The target is large ribosomal subunit protein uL22 from Hydrogenovibrio crunogenus.

Target sequence: MQVSATHRFARISPQKARLVADLIRGKDVETAVNILAFSDKKASELMSKVLNSAIANAENNEGADIDELKVTEAYVNEGPIMKRMRARAKGRGNRILKRISHITVTVGDK

Starting minibinder: SPEEERERLAEIADDIAEDIGWAVFEELVAKYGGKMSEDDLDELFTDVMESYFDIAEEFVDSQ

Predicted starting complex, target first:
């Protein structure tokens, strides 16, 4: 059985989110939760919310045993880019190019 | 300097515009998002955010 959760429009760059996704891919869910809990990155907090949603979906919808679940997929799709450049203030640190991510975590038994 | 103060005002205005844009976008998604494709949602996000950044720019320019 495989159950997914997706957090669309996450306020984190795909590059940063993918680093964290790589850390938990293939881990059992207890290990993945601990990895994210001991990380102080914003991406880890966001990923933890997605992972917990996937676990809850697996329990509620499929009656899954958490002790048997593993992270079978963890990936990040690129969302839109917030583009705002300060034409009048070129050279000061107010140029804002912020990337958005769509984060998916899938858990499954076996 | 007046230029530094204007740049600081612009940074503050952009931060406020971003916060408002996110709140508006999230409410639109909650009300209408089930009927929209991901590409449509990405376009909506871009349109909403650019609209509020334009308002912030006009506000700063009027000061």
């Amino acid at each position: 059985m495989q159950v997914s959760a997706t957090h669309r429009f996450a306020r984190i760059s795909p590059q940063k989110a993918r680093l964290v996704a790589d850390l938990i891919r293939g881990k059992d869910v207890e290990t993945a939760v601990n990895i994210l809990a001991f990380s102080d990155k914003k991406a880890s907090e966001l990923m933890s919310k997605v992972l917990n949603s996937a676990i809850a979906n697996a329990e509620n919808n499929e009656g899954a045993d958490i002790d048997e679940l593993k992270v079978t997929e963890a990936y990040v799709n690129e969302g839109p880019i917030m583009k705002r450049m300060r034409a009048r203030a070129k050279g000061r640190g107010n140029r804002i190019l912020k990337r958005i991510s769509h984060i998916t975590v899938t858990v499954g038994d076996k | 300097s007046p230029e530094e103060e204007r740049e600081r005002l612009a940074e503050i205005a952009d931060d406020i515009a971003e916060d408002i844009g996110w709140a508006v976008f999230e409410e639109l998604v909650a009300k209408y998002g089930g009927k929209m494709s991901e590409d449509d949602l990405d376009e909506l996000f871009t349109d909403v955010m650019e609209s509020y950044f334009d308002i912030a720019e006009e506000f700063v320019d009027s000061q």

Every structure here is a computed model, and every binding outcome is a prediction rather than a measurement.

The binder's Phe53, on its second helix, rests against the target's Arg84. Would Phe53 to Tyr be worth keeping? No, predicted binding declines sharply, and the parent sequence stays as it is. The candidate has no reliable placement on the target, so there are no new contacts to read. Tyrosine adds only a hydroxyl, which suggests that this spot has little tolerance for extra length or polarity at the tip of the ring.

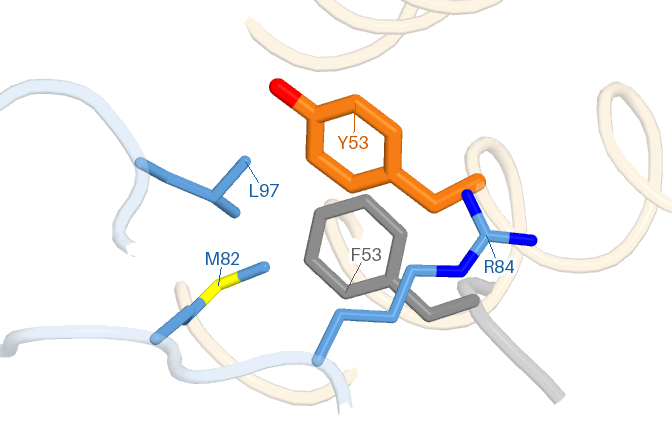
Phe53 to Tyr, with the old side chain in gray, the new one in orange, and the target's Met82, Arg84 and Leu97 in blue. Each close-up shows one of several predicted models, with close polar atoms joined by dashes; the description keeps to bonds found in a majority of the models.

Is there any benefit from Trp22 to Tyr, on the first helix, where the tryptophan covers the target's Phe9, Arg11, Met82 and Ile100? Neither benefit nor harm is predicted, and Trp22 stays. Tyrosine keeps the contacts with Arg11 and Met82, gives up Ile100, and trades packing against Phe9 for a hydrogen bond to its backbone. That bond may make up for the smaller ring.

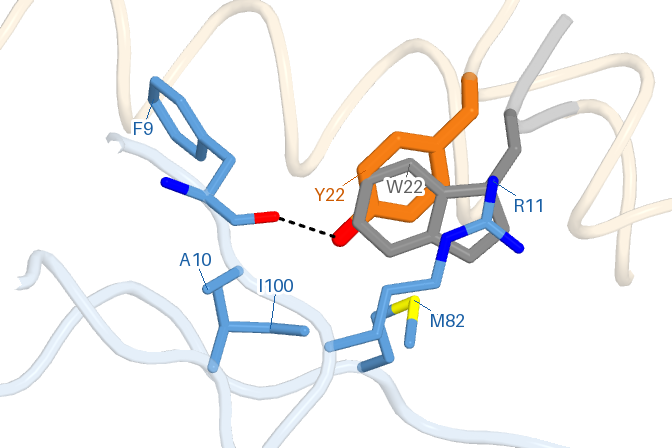
Trp22 to Tyr, beside the target's Phe9, Arg11, Met82 and Ile100.

Phe45, on the binder's second helix, sits among the target's Phe9, Pro80, Met82 and Ile100. Does binding drop with Phe45 to Ile? Yes, it drops steeply in the prediction, and the candidate is set aside. No dependable bound arrangement emerges. Isoleucine is also hydrophobic, so the likely problem is shape: a short, branched side chain may not span this patch as a flat ring does.

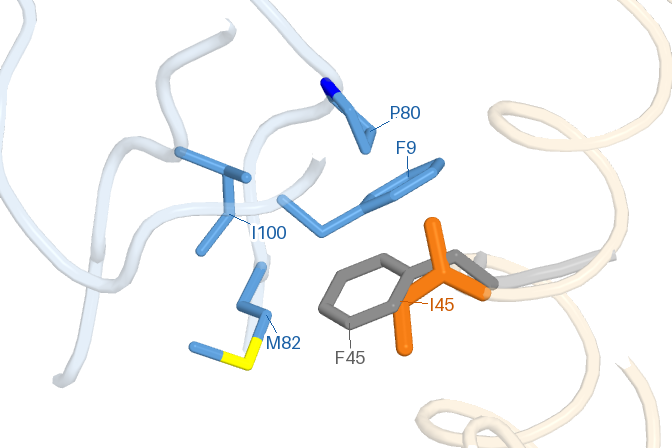
Phe45 to Ile, overlaid on the parent's pose, with the target's Phe9, Pro80, Met82 and Ile100.

On the same helix, Leu41 touches the target's Phe9, while Glu50 has no lasting partner. Would Leu41 to Met and Glu50 to Asp be worth adopting together? Yes, predicted binding improves, and this candidate becomes the parent sequence. Met41 still lies against Phe9, and Asp50 only grazes the target's Lys83 and Arg92. The binder also shifts: its Glu7 meets the target's Ala87, its Ala10 meets Met85, and its Asp14 moves its salt bridge from Arg86 to Arg84. The new seating may account for the gain, but neither substitution can be credited alone.

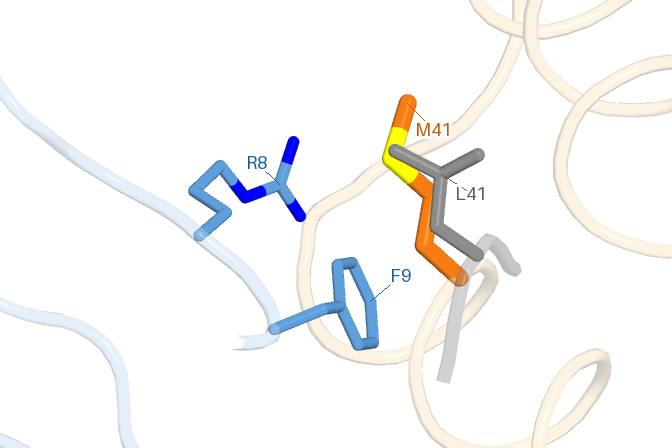
Leu41 to Met, next to the target's Arg8 and Phe9.

The binder's Asp42 lies against the target's Pro80 and hydrogen bonds to His102. Does Asp42 to Glu bring any benefit? None. It is a predicted liability, so Asp42 remains. Glutamate keeps both contacts and adds the target's Phe9, but the binder moves, and its first helix gives up packing against the target's Arg84, Met85 and Ala87 in favor of Arg86. Making room for one more methylene may push the binder into a poorer position.

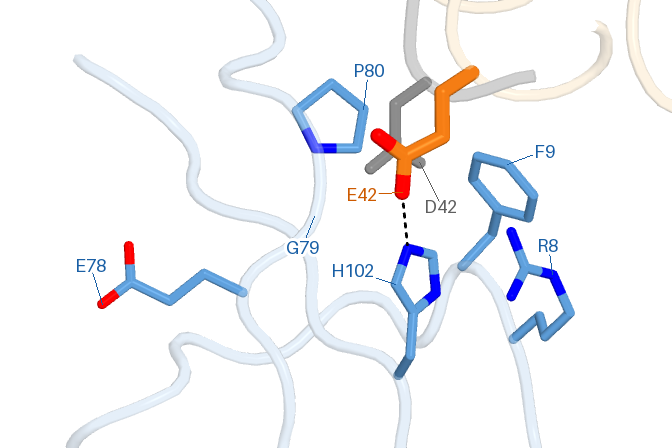
Asp42 to Glu, with target residues including Phe9, Pro80 and His102.

Consider Phe25 to Val, at a first-helix position that leans on the target's Phe9. Does binding drop? No, it is predicted to hold steady, and the parent sequence is unchanged. Valine still reaches Phe9, and the binder's Val29 now joins it, although some contacts with the target's Arg84 and Met85 are lost. An aromatic ring seems optional here, perhaps because a neighbor can share the work.

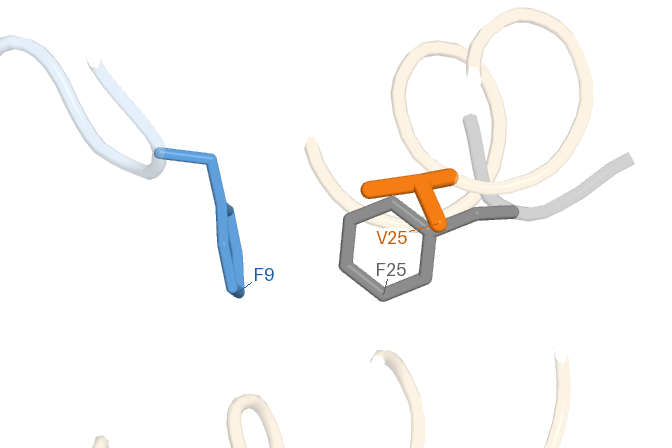
Phe25 to Val, beside the target's Phe9.

Val48, on the binder's second helix, makes no consistent contact with the target. If Val48 to Ile were adopted, would it be worth keeping? Yes, computed binding improves, and Ile48 joins Met41 and Asp50 in the parent sequence. Isoleucine does not engage the target either, and the only added contact is between the binder's Glu38 and the target's His102. The contacts do little to explain the result, though better packing within the binder is one possibility.

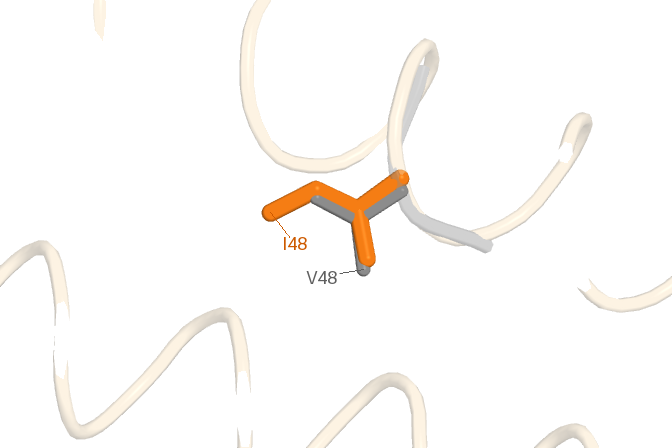
Val48 to Ile, with no target residue near enough to be drawn.

Is anything gained from Trp22 to Phe, where the binder's tryptophan still spans the target's Phe9, Arg11, Met82 and Ile100? No, predicted binding is weaker, and Trp22 is retained. Phenylalanine touches only Arg11 and Met82. New salt bridges form to Arg11, but the binder's Asp42 loses its hydrogen bond to the target's His102. Phenylalanine has neither tryptophan's breadth nor tyrosine's hydroxyl, so it may fall short because it cannot engage Phe9.

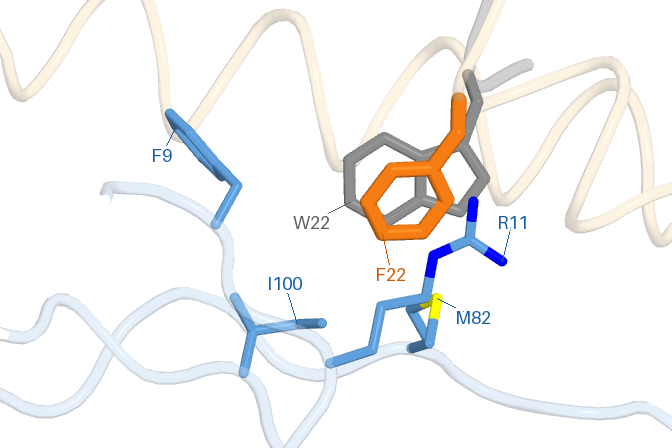
Trp22 to Phe, among the target's Phe9, Arg11, Met82 and Ile100.

The binder's Asp15, on the first helix, forms a salt bridge with the target's Arg84, and its Phe53 now lies along Met82, Lys83 and Arg84. Does binding drop with Asp15 to Glu plus Phe53 to Gln? Yes, the predicted drop is large, and neither is carried forward. Glu15 only brushes Arg84, and Gln53 makes glancing contact with the target's Lys83, Arg84 and Met85. Loosening two holds on the same stretch is a plausible cause, though this candidate cannot separate their effects.

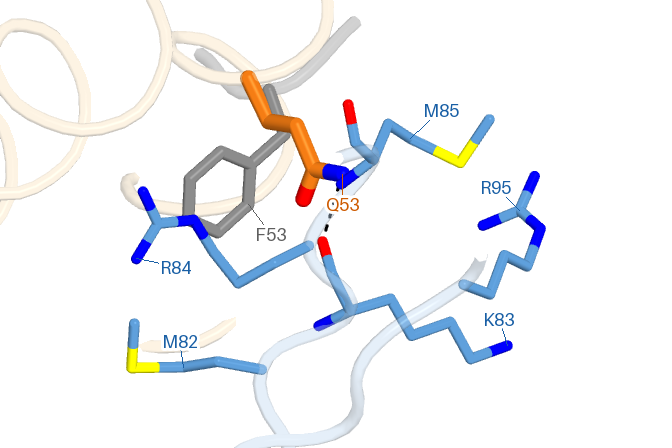
Phe53 to Gln in the paired substitution, with the target's Met82, Lys83, Arg84, Met85 and Arg95.

Would Phe53 to Gln be worth keeping by itself, in place of the ring that covers the target's Met82, Lys83 and Arg84? No, modelled binding declines, and Phe53 stays. Glutamine contacts Lys83 and hydrogen bonds to its backbone, but lets go of Met82 and Arg84. Together with the tyrosine result, this points to a site that suits a plain, nonpolar ring. The loss is smaller than in the paired candidate, implying that Asp15 to Glu did harm there too.

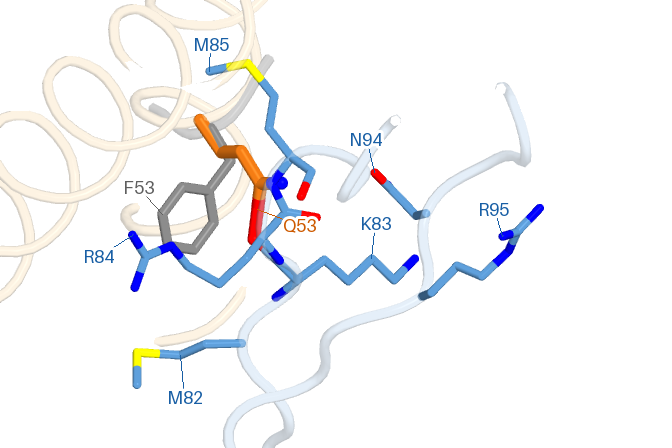
Phe53 to Gln alone, with target residues including Met82, Lys83, Arg84 and Met85.

The binder's Phe25 touches the target's Phe9, and its Asp54, on the second helix, pairs with Arg92 and Arg95. Is there any benefit from combining Phe25 to Tyr with Asp54 to Trp? None. The pair is a severe liability in the prediction and is discarded. The model cannot place this candidate with confidence. Replacing an acid between two arginines with a bulky ring could be costly, but the new hydroxyl at position 25 may also contribute.

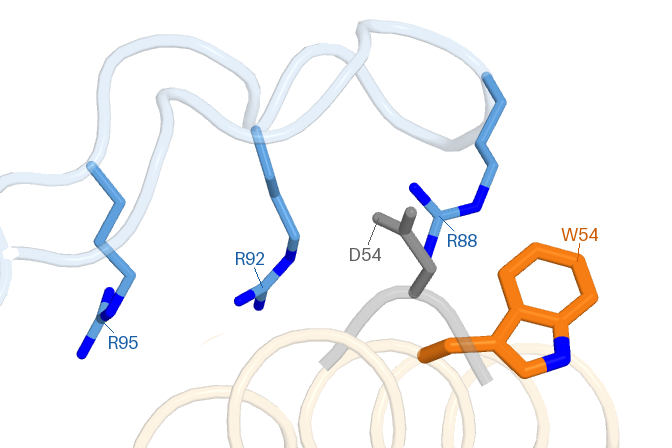
Asp54 to Trp, near the target's Arg88, Arg92 and Arg95.

Asp14, on the binder's first helix, touches the target's Arg84 and Met85, with a salt bridge to the former and a hydrogen bond to the backbone of the latter. Does binding drop with Asp14 to Ala? No, it is predicted to climb, and Ala14 enters the parent sequence. Alanine still nestles against both residues without either polar bond. The binder's Phe53 now reaches Met85, and its Ala10 moves from Met85 to the target's Ala87. The aspartate's bonds may not have repaid the cost of stripping water from its charge, especially with other binder acids available to Arg84.

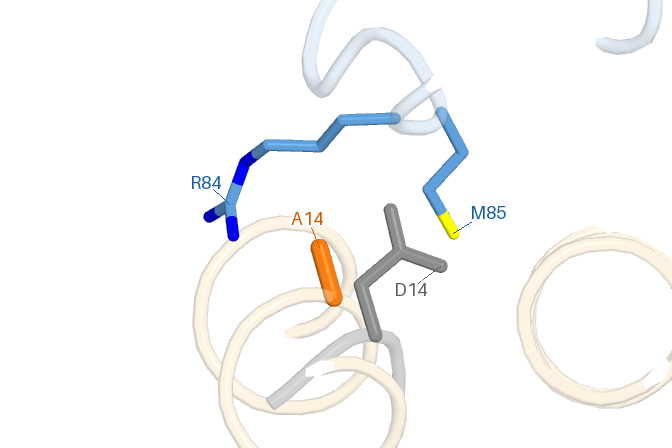
Asp14 to Ala, against the target's Arg84 and Met85.

Also on the first helix, Glu3 has no regular target contact, while Glu18 lies against the target's Met82 and pairs with Arg84. Would Glu3 to Arg with Glu18 to Lys be worth adopting? No, predicted binding falls a long way, and both glutamates stay. The candidate yields no trustworthy complex. A lysine facing Arg84 would turn attraction into repulsion, which makes position 18 the likelier culprit, but the two charge reversals are not tested separately.

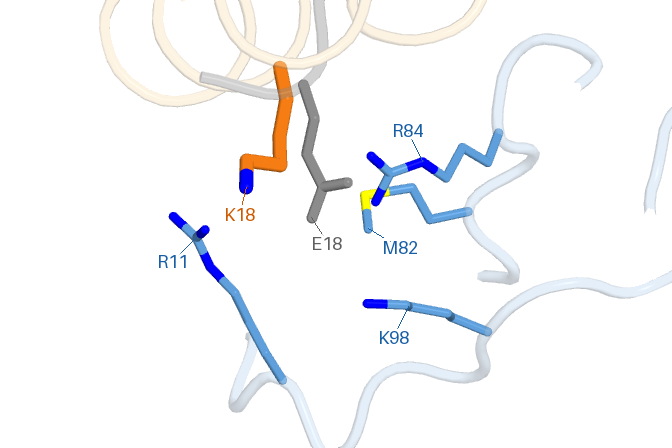
Glu18 to Lys, with the target's Arg11, Met82, Arg84 and Lys98.

Does any benefit come from Asp50 to Tyr, where the binder's aspartate just skims the target's Lys83 and Arg95? No, it weakens predicted binding, so Asp50 is kept. Tyrosine finds no stable partner, although the binder's Glu57 gains a salt bridge with the target's Arg92. A small acid near these basic residues may supply useful attraction even without close contact.

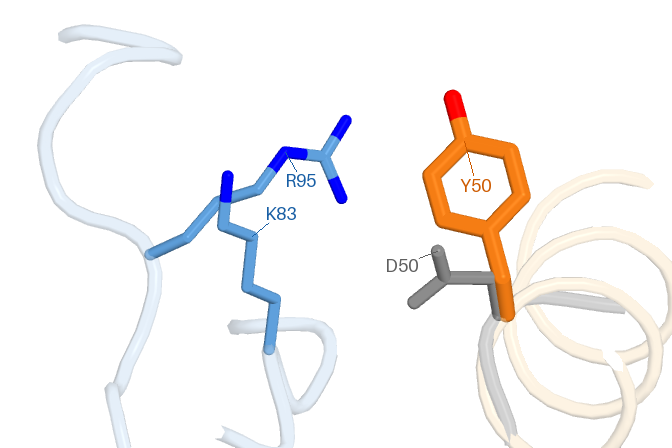
Asp50 to Tyr, shown with the target's Lys83 and Arg95.

Take Asp15 to Leu, at the binder aspartate that forms a salt bridge with the target's Arg84. Does binding drop? Yes, computed binding drops heavily, and the parent sequence stands. Leucine hardly reaches Arg84, and the other contacts are unchanged, so the missing salt bridge is the likely cause. Since glutamate also failed to hold that bridge in the earlier pair, this position appears to depend on length as well as charge.

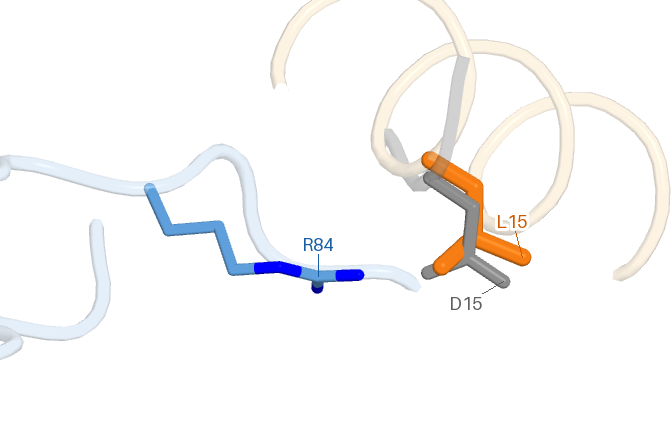
Asp15 to Leu, beside the target's Arg84.

Glu57, on the binder's second helix, touches the target's Met85 and forms a salt bridge with Arg95. Would Glu57 to Gln be worth keeping? Not especially: predicted binding barely changes, and Glu57 remains. Glutamine loses the bridge but keeps Met85, meets the target's Gly91, and hydrogen bonds to the backbone of Ala89. The target's Lys90 gains contact with the binder's Asp61 while coming close to the like-charged Arg6. These gains and losses seem to cancel.

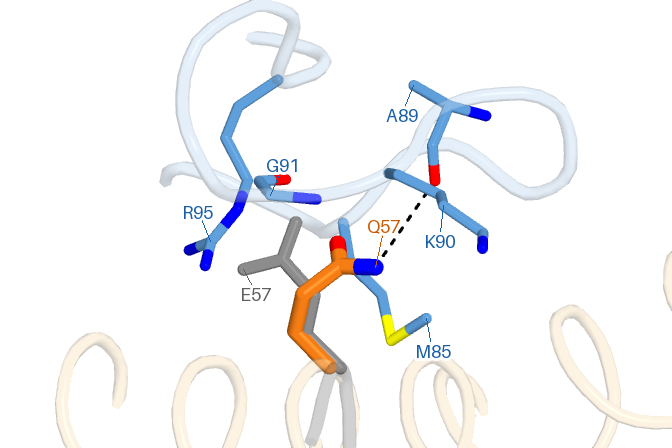
Glu57 to Gln, with the target's Met85, Ala89, Lys90, Gly91 and Arg95.

Is there any benefit from Glu38 to Phe, early in the second helix, where the glutamate rests against the target's Arg8 and His102? The prediction shows no benefit and no harm, so the substitution is not taken up. Phenylalanine stays with Arg8 and loses His102. That such different side chains fare alike suggests a tolerant position.

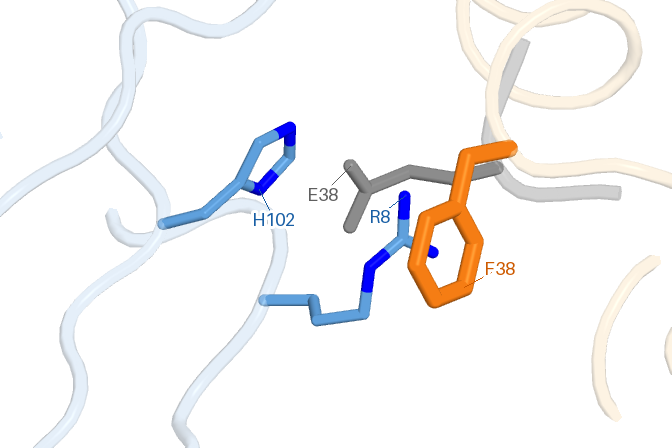
Glu38 to Phe, next to the target's Arg8 and His102.

The best design overall carries Asp14 to Ala, Leu41 to Met, Val48 to Ile and Glu50 to Asp. Its predicted binding is far better than that of the starting minibinder, and its interface is modelled with confidence.

Final sequence: SPEEERERLAEIAADIAEDIGWAVFEELVAKYGGKMSEDDMDELFTDIMDSYFDIAEEFVDSQ

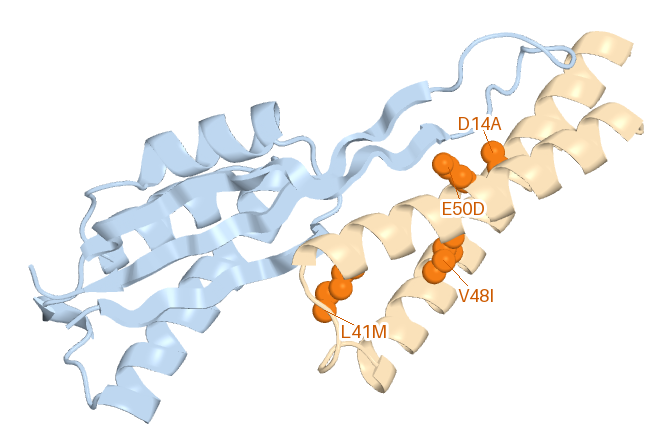
The whole final complex, with the target in pale blue, the binder in pale orange, and the side chains that differ from the start as orange spheres.

For this target, the predictions favor aromatic side chains over the hydrophobic strand surface formed by its Phe9, Pro80, Met82 and Ile100. The binder's Phe45 covers that patch, with Trp22, Met41 and Met49 around it, while Phe53 follows the target from Met82 to Met85. Phenylalanine is the best of the residues tried at binder positions 45 and 53. Position 22 does well with tryptophan or tyrosine, both of which reach the target's Phe9.

Around that core, the predictions favor acids facing the target's arginines: binder Asp15 and Glu18 at Arg84, Glu26 at Arg11, and Asp54 at Arg95. The evidence is clearest for Asp15, since the others are either untested or changed only in pairs. The short aspartate is also preferred at binder position 42, opposite the target's His102. Not every salt bridge is needed, however, as binder position 14 does better with a small alanine and position 57 accepts glutamine. Positions 25 and 38 also have some latitude, and isoleucine at 48 helps without any steady target contact.

The changes predicted to weaken binding are replacing the binder's Phe45 with a branched side chain, making position 53 polar, reducing Trp22 to phenylalanine, lengthening Asp42, and trading Asp15 or Asp50 for a larger, uncharged residue. Reversing the charge of binder acids that face this arginine-rich surface also looks best avoided.